# Shaping an antibody against a Chloroflexota HMG-CoA reductase

The starting design is an antibody Fv that sits with its CDR loops against a helix and neighbouring loops and strands of the target, a hydroxymethylglutaryl-CoA reductase from Chloroflexota, or possibly one domain of it. All structures and binding effects here are computed, not measured, and may be mistaken.

Target: MKIPGFILKRLYVKSSLRRVPGGFQFQLRNSLGSGYAKRVLPLKIDAFTVLPGKTSFEVDGKSTNFEDVDESTPFTLGMNKTTTIRCEYNDLSSGLHTIEMSFEVAGLGILSFNFSDFIE

Starting design: VH: EVQLVQSGRGLVRPGGSLRLSCAASGFTFSDYRMSWVRQGPGMGLEWVSTIFEDGEDSYYVDSVKGRFTISRDNSKDTLFLHMTSLRAEDTAVYYCAKEEPPEFGFSILDSWGQGTLVTVSS VL: DIVMTQSPSTLSASVGDRVTITCRASQSIKLALAWYQQKPGKAPKLLMYKGSTLQTGVPSRFSGSGSGTEFTLTISSLQTDDFATYYCQKGFFYGLTFGPGTKVEIK

Predicted starting complex, target first:
């Protein structure tokens, strides 16, 4: 089942892409319905793949590495929850960047979206 | 109590235009996607359009693309359907409905307006 | 595109009868199905979703089963209030798709 890309882009919180110590972060907020992803694929930044052990998500103060996501420790898609994605990637220049996020949702398969935003 | 109160019936000639309204109360309107569903005389239900919570994105059944525009005014808790280039096959009762996503990738219509009859006839 | 069908299109029954209505999808939709009841001149009413989860206020004589491509709505003992048309519905991301309906009539 394919989902229109404009719908999944609504997960991205506009203007949330910013630098942090050791890399960068951005935020997602889910209003598309509660669910779980049993796998999160490596993040892509301007066509470069970031290692799963260098990317994590945080929900309600609990952080999980992308590489640790599985059926027992899923990437959760809680309704109206803010999820912070942190990436240990120091080579991100100032300006416009495109990030692609992909994850496997039970019953829907692999879903992908991208967004572009500015970083100082 | 969730209530969706729709505008009264419309009669319009082919090629004409009409704007339907749906006033919402009993819930936080800006938190929910809203939909229009229509039913032709003696026919089943046909989804027409959905608009997202903030009004920024919407999508339509193919047969109305380019002719119908869904919109919302969250300051007045009101949903609209602007119909142009109307055809005889657009004759139907039009329902507004509150959309809920019980899970990712699935939506239901848990509250419905009373319906507005639109007749497109010369 | 996923095509939704319902059977039968019309069903005649008496009060007290057990009634079963079937909805089929041309491709698997897992549990992503809802059922609606509509009486003449009235708006549809959500009965159940996720195949079998009853909406608040729906009598327990209504039940649902199935997953994937075939779903059933069962009324265990038909009441006079149950004579209506029943629609199944799936979808979200490319729009909502309704089945063609099953009319339940007095025999």
């Amino acid at each position: 089942m394919k989902i229109p890309g404009f719908i999944l882009k609504r997960l991205y919180v506009k203007s949330s892409l910013r630098r942090v110590p050791g890399g960068f972060q951005f935020q997602l907020r889910n209003s598309l319905g509660s669910g779980y992803a049993k796998r999160v694929l490596p993040l892509k930044i301007d066509a470069f793949t970031v290692l799963p052990g260098k990317t994590s998500f945080e929900v309600d103060g609990k952080s999980t590495n992308f590489e640790d996501v599985d059926e027992s420790t899923p990437f959760t898609l809680g309704m109206n929850k803010t999820t912070t994605i942190r990436c240990e990637y120091n080579d991100l220049s100032s300006g416009l960047h495109t990030i692609e996020m992909s994850f496997e949702v039970a019953g829907l398969g692999i879903l992908s979206f991208n967004f572009s935003d500015f970083i100082e | 109590e969730v209530q969706l109160v729709q505008s009264g019936r419309g009669l319009v000639r082919p090629g004409g235009s009409l704007r339907l309204s749906c006033a919402a109360s009993g819930f936080t309107f800006s938190d929910y996607r809203m939909s229009w569903v229509r039913q032709g005389p003696g026919m089943g239900l046909e989804w027409v359009s959905t608009i997202f919570e903030d009004g920024e994105d919407s999508y339509y059944v193919d047969s109305v693309k380019g002719r119908f525009t869904i919109s919302r005014d969250n300051s007045k808790d009101t949903l609209f359907l602007h119909m142009t280039s109307l055809r005889a096959e657009d004759t139907a009762v039009y329902y507004c409905a509150k959309e809920e996503p019980p899970e990712f990738g699935f939506s239901i219509l848990d509250s419905w307006g009373q319906g507005t009859l639109v007749t497109v006839s010369s | 595109d996923i095509v939704m069908t319902q059977s039968p299109s019309t069903l005649s029954a008496s009060v007290g009868d057990r009634v079963t209505i079937t909805c089929r999808a041309s491709q698997s939709i897992k549990l992503a199905l809802a059922w609606y009841q509509q009486k003449p001149g009235k708006a549809p009413k959500l009965l159940m979703y996720k195949g079998s989860t009853l909406q608040t206020g729906v009598p327990s004589r209504f039940s649902g089963s199935g997953s994937g491509t075939e779903f059933t709505l069962t009324i265990s003992s038909l009441q006079t209030d149950d004579f209506a048309t029943y629609y199944c519905q799936k979808g979200f991301f490319y729009g909502l798709t309704f089945g063609p309906g099953t009319k339940v009539e007095i025999k």

Numbering runs sequentially along each chain, not by an antibody scheme. In CDR-H3, heavy-chain Phe104 lies among hydrophobic target residues and forms a backbone hydrogen bond with target Ser34. In CDR-H2, heavy-chain Glu53, Asp54 and Asp57 form salt bridges with target Arg10. In CDR-L3, light-chain Phe93 and Tyr94 cover the target's N-terminal stretch.

Each trial mutates the working design, the best so far, and is compared with it. Mutations are discarded unless stated otherwise.

## 1. Heavy-chain F104Y, light-chain F92L

Problem: Is predicted binding enhanced by this pair?

Solution: No, it is greatly diminished. Heavy-chain Phe104 contacts target Ile3, Leu8, Leu77 and Leu111, whereas light-chain Phe92, in CDR-L3, has no lasting partner. The variant cannot be placed reliably. Burying a hydroxyl in that greasy pocket may be costly, but the pair does not separate the causes.

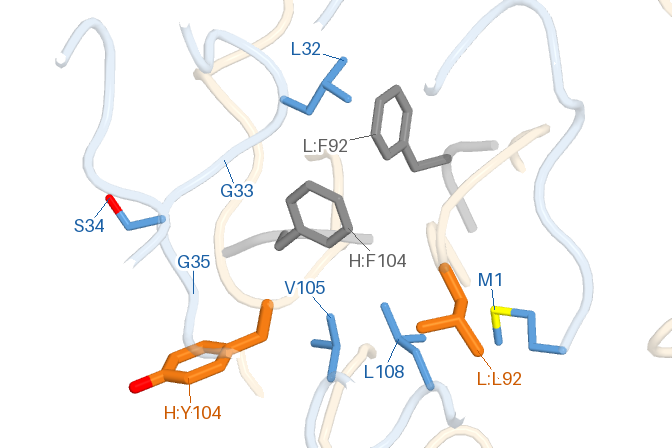
Heavy-chain F104Y and light-chain F92L, overlaid on the earlier pose near target Met1, Leu32 and Leu108, with old side chains gray, new ones orange and target residues blue. Dashes in these pictures mark polar contacts in a single prediction; the text counts only contacts that most of the models share.

## 2. Heavy-chain G105L

Problem: What is the likely effect of this CDR-H3 mutation?

Solution: Likely a gain in binding. Glycine only grazes target Leu32 and Leu108. Leucine nestles against target Ile3, Leu8 and Leu32 and adds a backbone hydrogen bond to the last, apparently filling vacant hydrophobic space. Heavy-chain Phe104 meanwhile trades target Leu108 for Phe103. This becomes the working design.

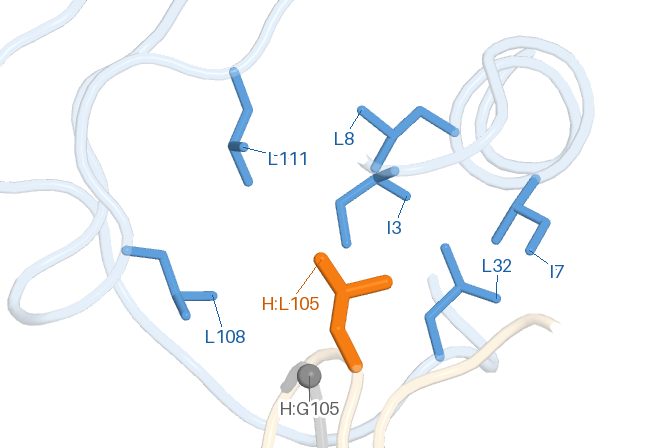
Heavy-chain G105L beside target Ile3, Leu8 and Leu32.

## 3. Heavy-chain P101F

Problem: Is this variant expected to hold the target as well as before?

Solution: No, less well. The CDR-H3 proline touches target Leu32, Gly33 and Met79, and phenylalanine keeps only Leu32. A compact, rigid ring probably fits these target loops better.

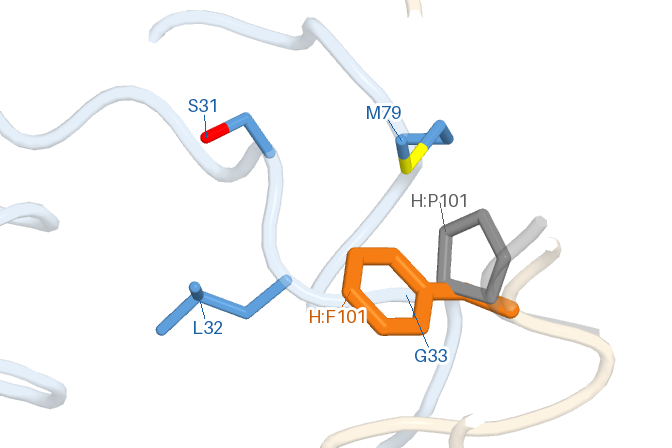
Heavy-chain P101F near target Leu32, Gly33 and Met79.

## 4. Heavy-chain F104T, light-chain F93E

Problem: Is modelled binding better after these mutations, or not?

Solution: It is far worse, and no dependable pose emerges. Threonine is probably too short for the heavy-chain Phe104 pocket, while glutamate brings charge to where light-chain Phe93 meets target Ile7. Either could be responsible.

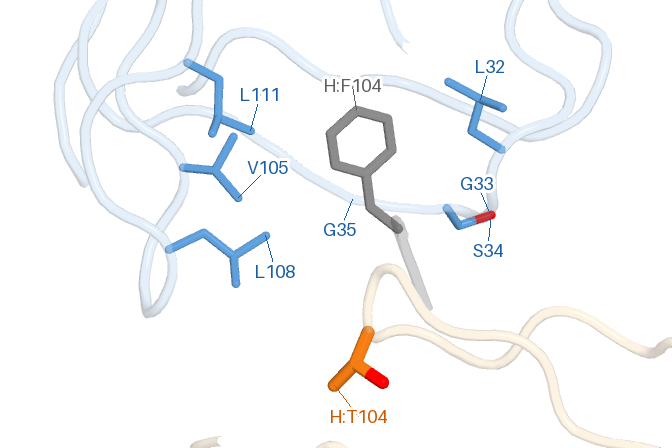
Heavy-chain F104T, overlaid on the earlier pose near target Leu32, Gly33 and Val105.

## 5. Heavy-chain F104W, light-chain Y94E

Problem: Are these mutations tolerated without loss of predicted affinity?

Solution: No, much is lost. Tryptophan keeps the pocket contacts and adds target Leu11 and Leu111, but exchanges the backbone bond with target Ser34 for a hydrogen bond to Gly33. Light-chain Glu94 merely brushes target Pro4, where tyrosine covered Pro4 and Ile7. Both changes are plausible culprits.

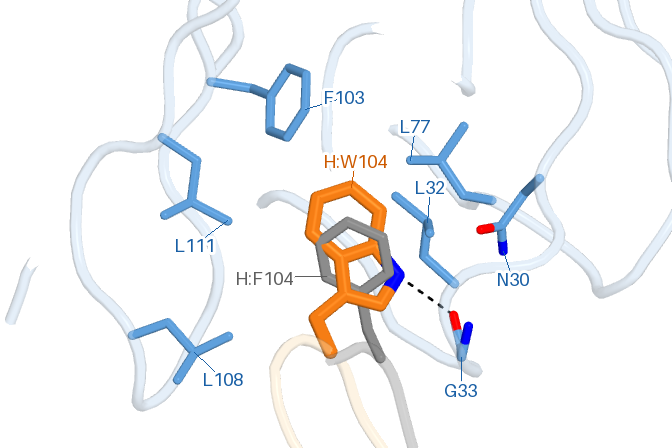
Heavy-chain F104W among target Leu32, Leu77, Phe103 and Leu111.

## 6. Heavy-chain D54S, light-chain Y94P

Problem: Do these mutations enhance predicted binding?

Solution: No, they sharply diminish it. Heavy-chain Ser54 loses the salt bridge to target Arg10, while light-chain Pro94 still touches target Pro4 and Ile7. The missing charge is the visible suspect, though proline may also strain CDR-L3.

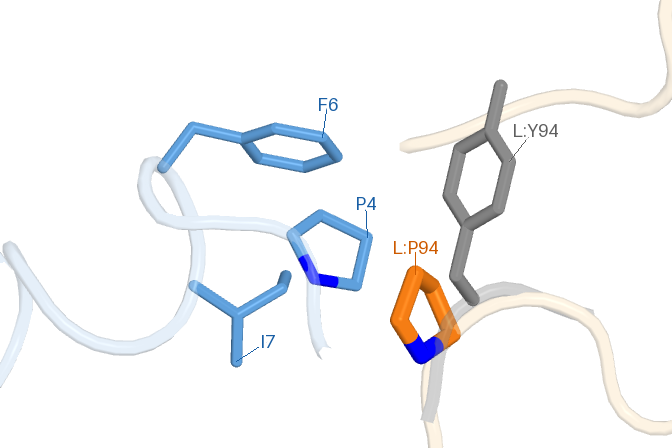
Light-chain Y94P beside target Pro4, Phe6 and Ile7.

## 7. Heavy-chain E103H and F104W

Problem: What is the likely effect of changing these CDR-H3 neighbours?

Solution: Likely a large loss in binding. Heavy-chain Glu103 only skims the target loop from Leu32 to Ser34, beside the pocket holding heavy-chain Phe104. The variant's placement is uncertain. Tryptophan features in a second large loss, suggesting crowding, but again it is not tested alone.

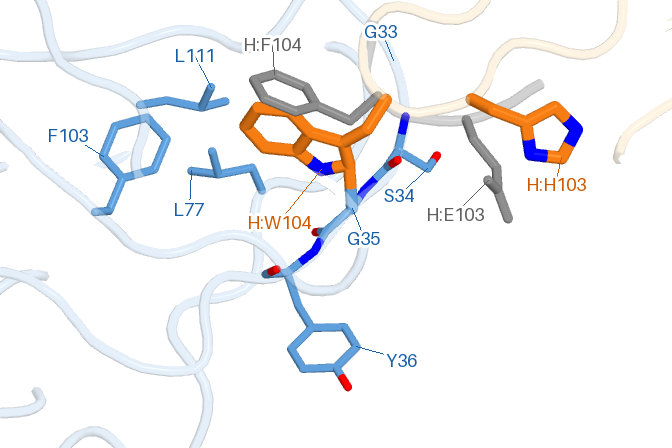
Heavy-chain F104W and E103H near target Gly33, Ser34, Tyr36 and Phe103.

## 8. Heavy-chain F52Q

Problem: Is this CDR-H2 variant expected to hold on as well as before?

Solution: No, far less well. Glutamine lies against target Arg10, as phenylalanine did, and heavy-chain Asp57 loses touch with target Phe6. These contacts hardly explain so large a drop. Perhaps the flat ring braces the arginine among its acidic partners.

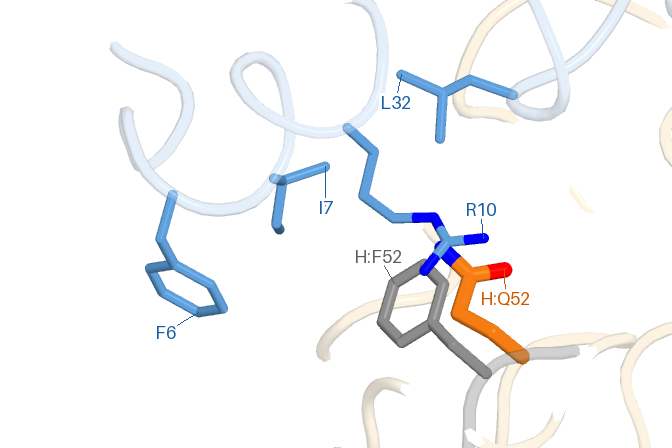
Heavy-chain F52Q near target Phe6, Ile7 and Arg10.

## 9. Light-chain F92L and F93L

Problem: Is modelled binding better with two leucines in CDR-L3?

Solution: Better, yes, and both enter the working design. Light-chain position 92 keeps target Met1 and Leu108, and position 93 keeps target Ile7. Heavy-chain Phe52 regains target Ile7, and heavy-chain Phe104 reaches target Asn30. Smaller hydrophobic side chains may let the interface settle, though neither earns individual credit. The result also points toward F104Y as the trouble in trial 1.

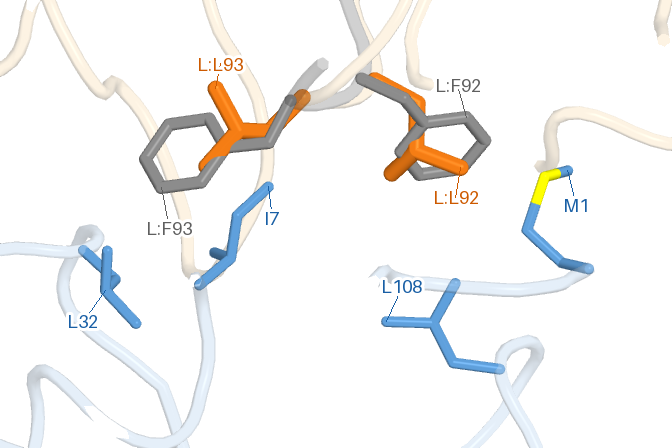
Light-chain F92L and F93L near target Met1, Ile7 and Leu108.

## 10. Heavy-chain F104L

Problem: Is this mutation tolerated without loss of predicted affinity?

Solution: No, affinity falls. Leucine preserves the backbone bond to target Ser34 and contacts with Leu32, Gly33 and Val105, but no longer reaches target Asn30, Leu77 or Phe103. This lone mutation suggests that the pocket needs phenylalanine's reach and shape as well as its hydrophobicity.

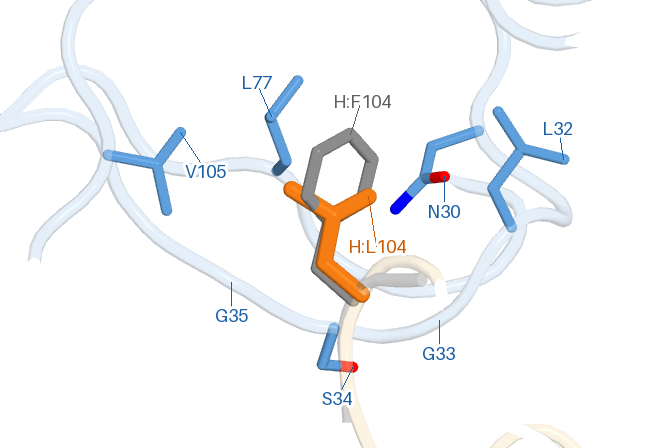
Heavy-chain F104L near target Asn30, Leu32, Leu77 and Val105.

## 11. Heavy-chain E53L, light-chain Y94F

Problem: Does this pair enhance predicted binding?

Solution: No, it is much diminished. Heavy-chain Leu53 touches target Ser31 but gives up glutamate's hydrogen bond to it and the salt bridge to target Arg10. Light-chain Phe94 keeps target Pro4 and Ile7 and adds Ile3. The lost polar bonds seem the likelier cause.

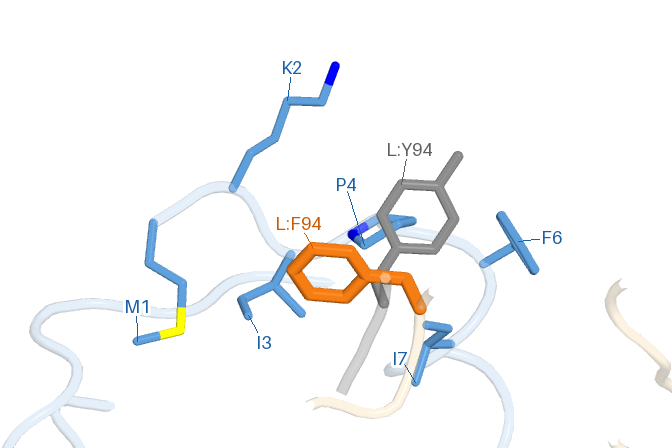
Light-chain Y94F beside target Ile3, Pro4 and Ile7.

## 12. Heavy-chain F104Q and L105Y

Problem: What are these CDR-H3 mutations likely to do?

Solution: Likely a severe loss in binding, with no trustworthy pose. Glutamine offers a polar amide to the hydrophobic pocket, and tyrosine adds bulk where leucine meets target Ile3, Leu8 and Leu32. Both may disturb the fit.

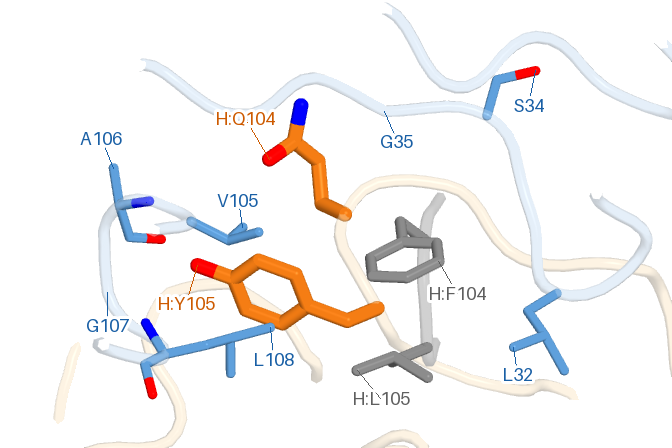
Heavy-chain F104Q and L105Y, overlaid on the earlier pose near target Leu32, Ser34 and Leu108.

## 13. Light-chain S28L

Problem: Is this CDR-L1 variant expected to hold on as well as before?

Solution: Yes, about as well, so the working design stands. Serine scarcely reaches target Met1, and leucine finds no consistent partner. Despite some shifted contacts elsewhere, the position seems too peripheral to matter much.

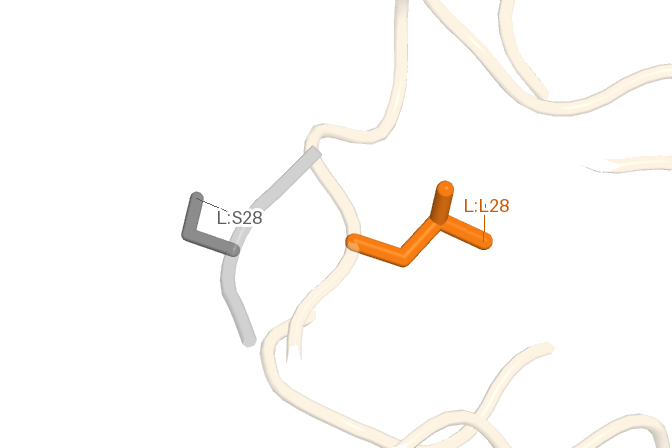
Light-chain S28L, with no target residue close enough to draw.

## 14. Heavy-chain E103S, light-chain K30S

Problem: Is modelled binding better with these serines, or not?

Solution: Not better, but essentially unchanged. Heavy-chain position 103 still only skims the target. In CDR-L1, light-chain Ser30 keeps target Gly107 but loses lysine's contact and hydrogen bond with target Ala106. Neither charge appears essential, unless opposing effects cancel.

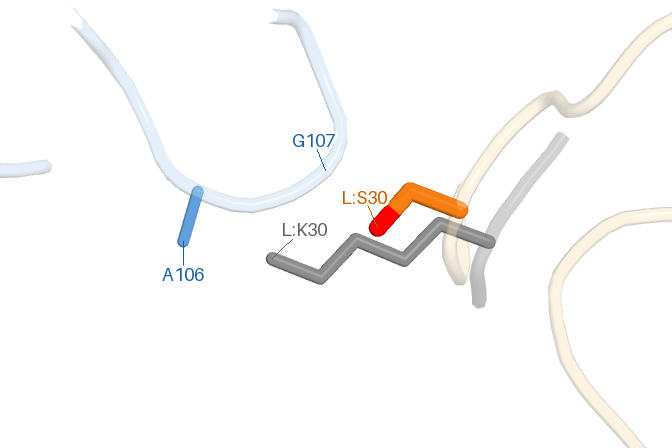
Light-chain K30S beside target Ala106 and Gly107.

## 15. Heavy-chain R33V

Problem: Is this CDR-H1 mutation tolerated without loss of predicted affinity?

Solution: No, affinity drops. Arginine only brushes target Ser31 and Leu32, and valine makes no stable contact. That small difference explains little, though arginine might help organise the surrounding loops.

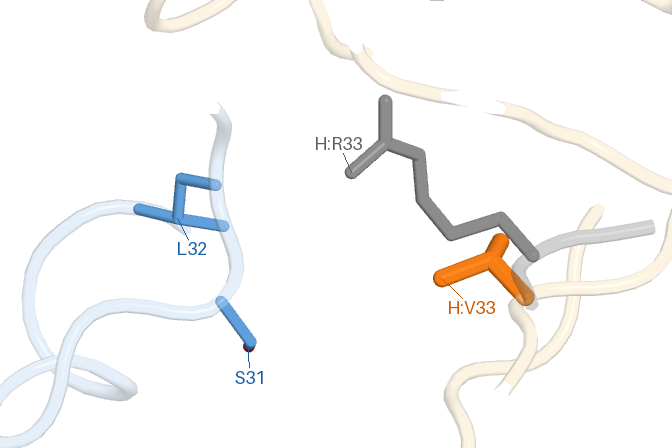
Heavy-chain R33V near target Ser31 and Leu32.

## 16. Heavy-chain D57P, light-chain L92K

Problem: Is predicted binding enhanced by this pair?

Solution: No, it is greatly diminished. Heavy-chain Pro57 keeps target Phe6 but forfeits the salt bridge to target Arg10. Light-chain Lys92 loses target Leu108 and hardly reaches Met1. Removing a paired charge and putting a charge on a hydrophobic patch could both hurt.

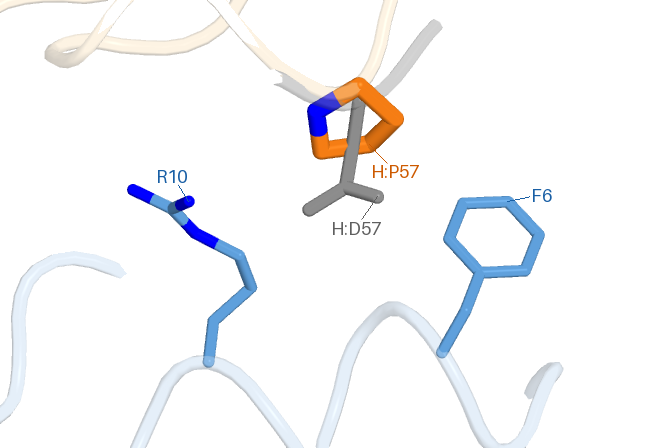
Heavy-chain D57P beside target Phe6 and Arg10.

## 17. Light-chain K30S and G91S

Problem: What is the likely effect of these two serines?

Solution: Likely a gain in binding, and both are kept. Light-chain Ser30 again retains target Gly107 and releases Ala106. Position 91 makes no lasting contact before or after, but neighbouring light-chain Leu92 gains target Ile3. Since K30S brought no gain when paired with heavy-chain E103S, G91S may help by shaping CDR-L3, although it is never tested alone.

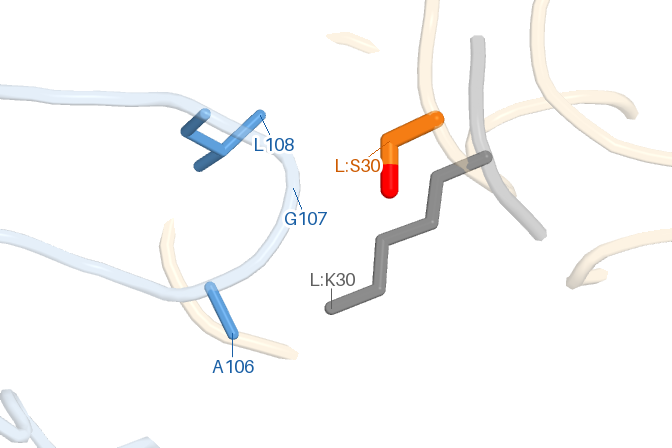
Light-chain K30S near target Ala106, Gly107 and Leu108.

## What the target asks of a binder

The best design carries heavy-chain G105L and light-chain K30S, G91S, F92L and F93L. It is predicted to bind far better than the starting design, with a confidently modelled interface.

Final design: VH: EVQLVQSGRGLVRPGGSLRLSCAASGFTFSDYRMSWVRQGPGMGLEWVSTIFEDGEDSYYVDSVKGRFTISRDNSKDTLFLHMTSLRAEDTAVYYCAKEEPPEFLFSILDSWGQGTLVTVSS VL: DIVMTQSPSTLSASVGDRVTITCRASQSISLALAWYQQKPGKAPKLLMYKGSTLQTGVPSRFSGSGSGTEFTLTISSLQTDDFATYYCQKSLLYGLTFGPGTKVEIK

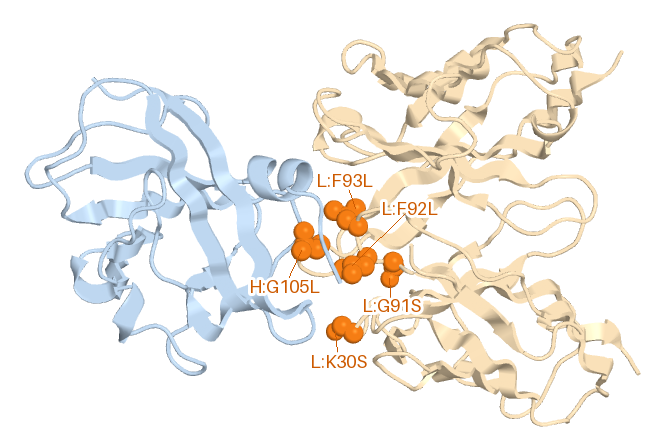
The final complex, with the target pale blue, the binder pale orange and side chains that differ from the start as orange spheres.

The predictions favor a hydrophobic CDR-H3 tip, with backbone hydrogen bonds to target Leu32 and Ser34. Heavy-chain Phe104 fills the pocket lined by target Leu32, Leu77, Phe103 and Val105, while heavy-chain Leu105 covers target Ile3 and Leu8. Compact heavy-chain Pro101 and long, basic Arg33 each fare better than the replacement tried.

Around target Arg10, the predictions favor aromatic heavy-chain Phe52 with acidic Glu53, Asp54 and Asp57. Along the target's N-terminal stretch, they favor light-chain Leu92 and Leu93, with Tyr94 retained. Light-chain positions 28 and 30 and heavy-chain position 103 appear more permissive.

The changes to avoid, by these predictions, are replacing heavy-chain Phe104 or Phe52, removing an acid that pairs with target Arg10, and putting charge at light-chain positions 92 to 94. The last two cautions rest only on paired mutations.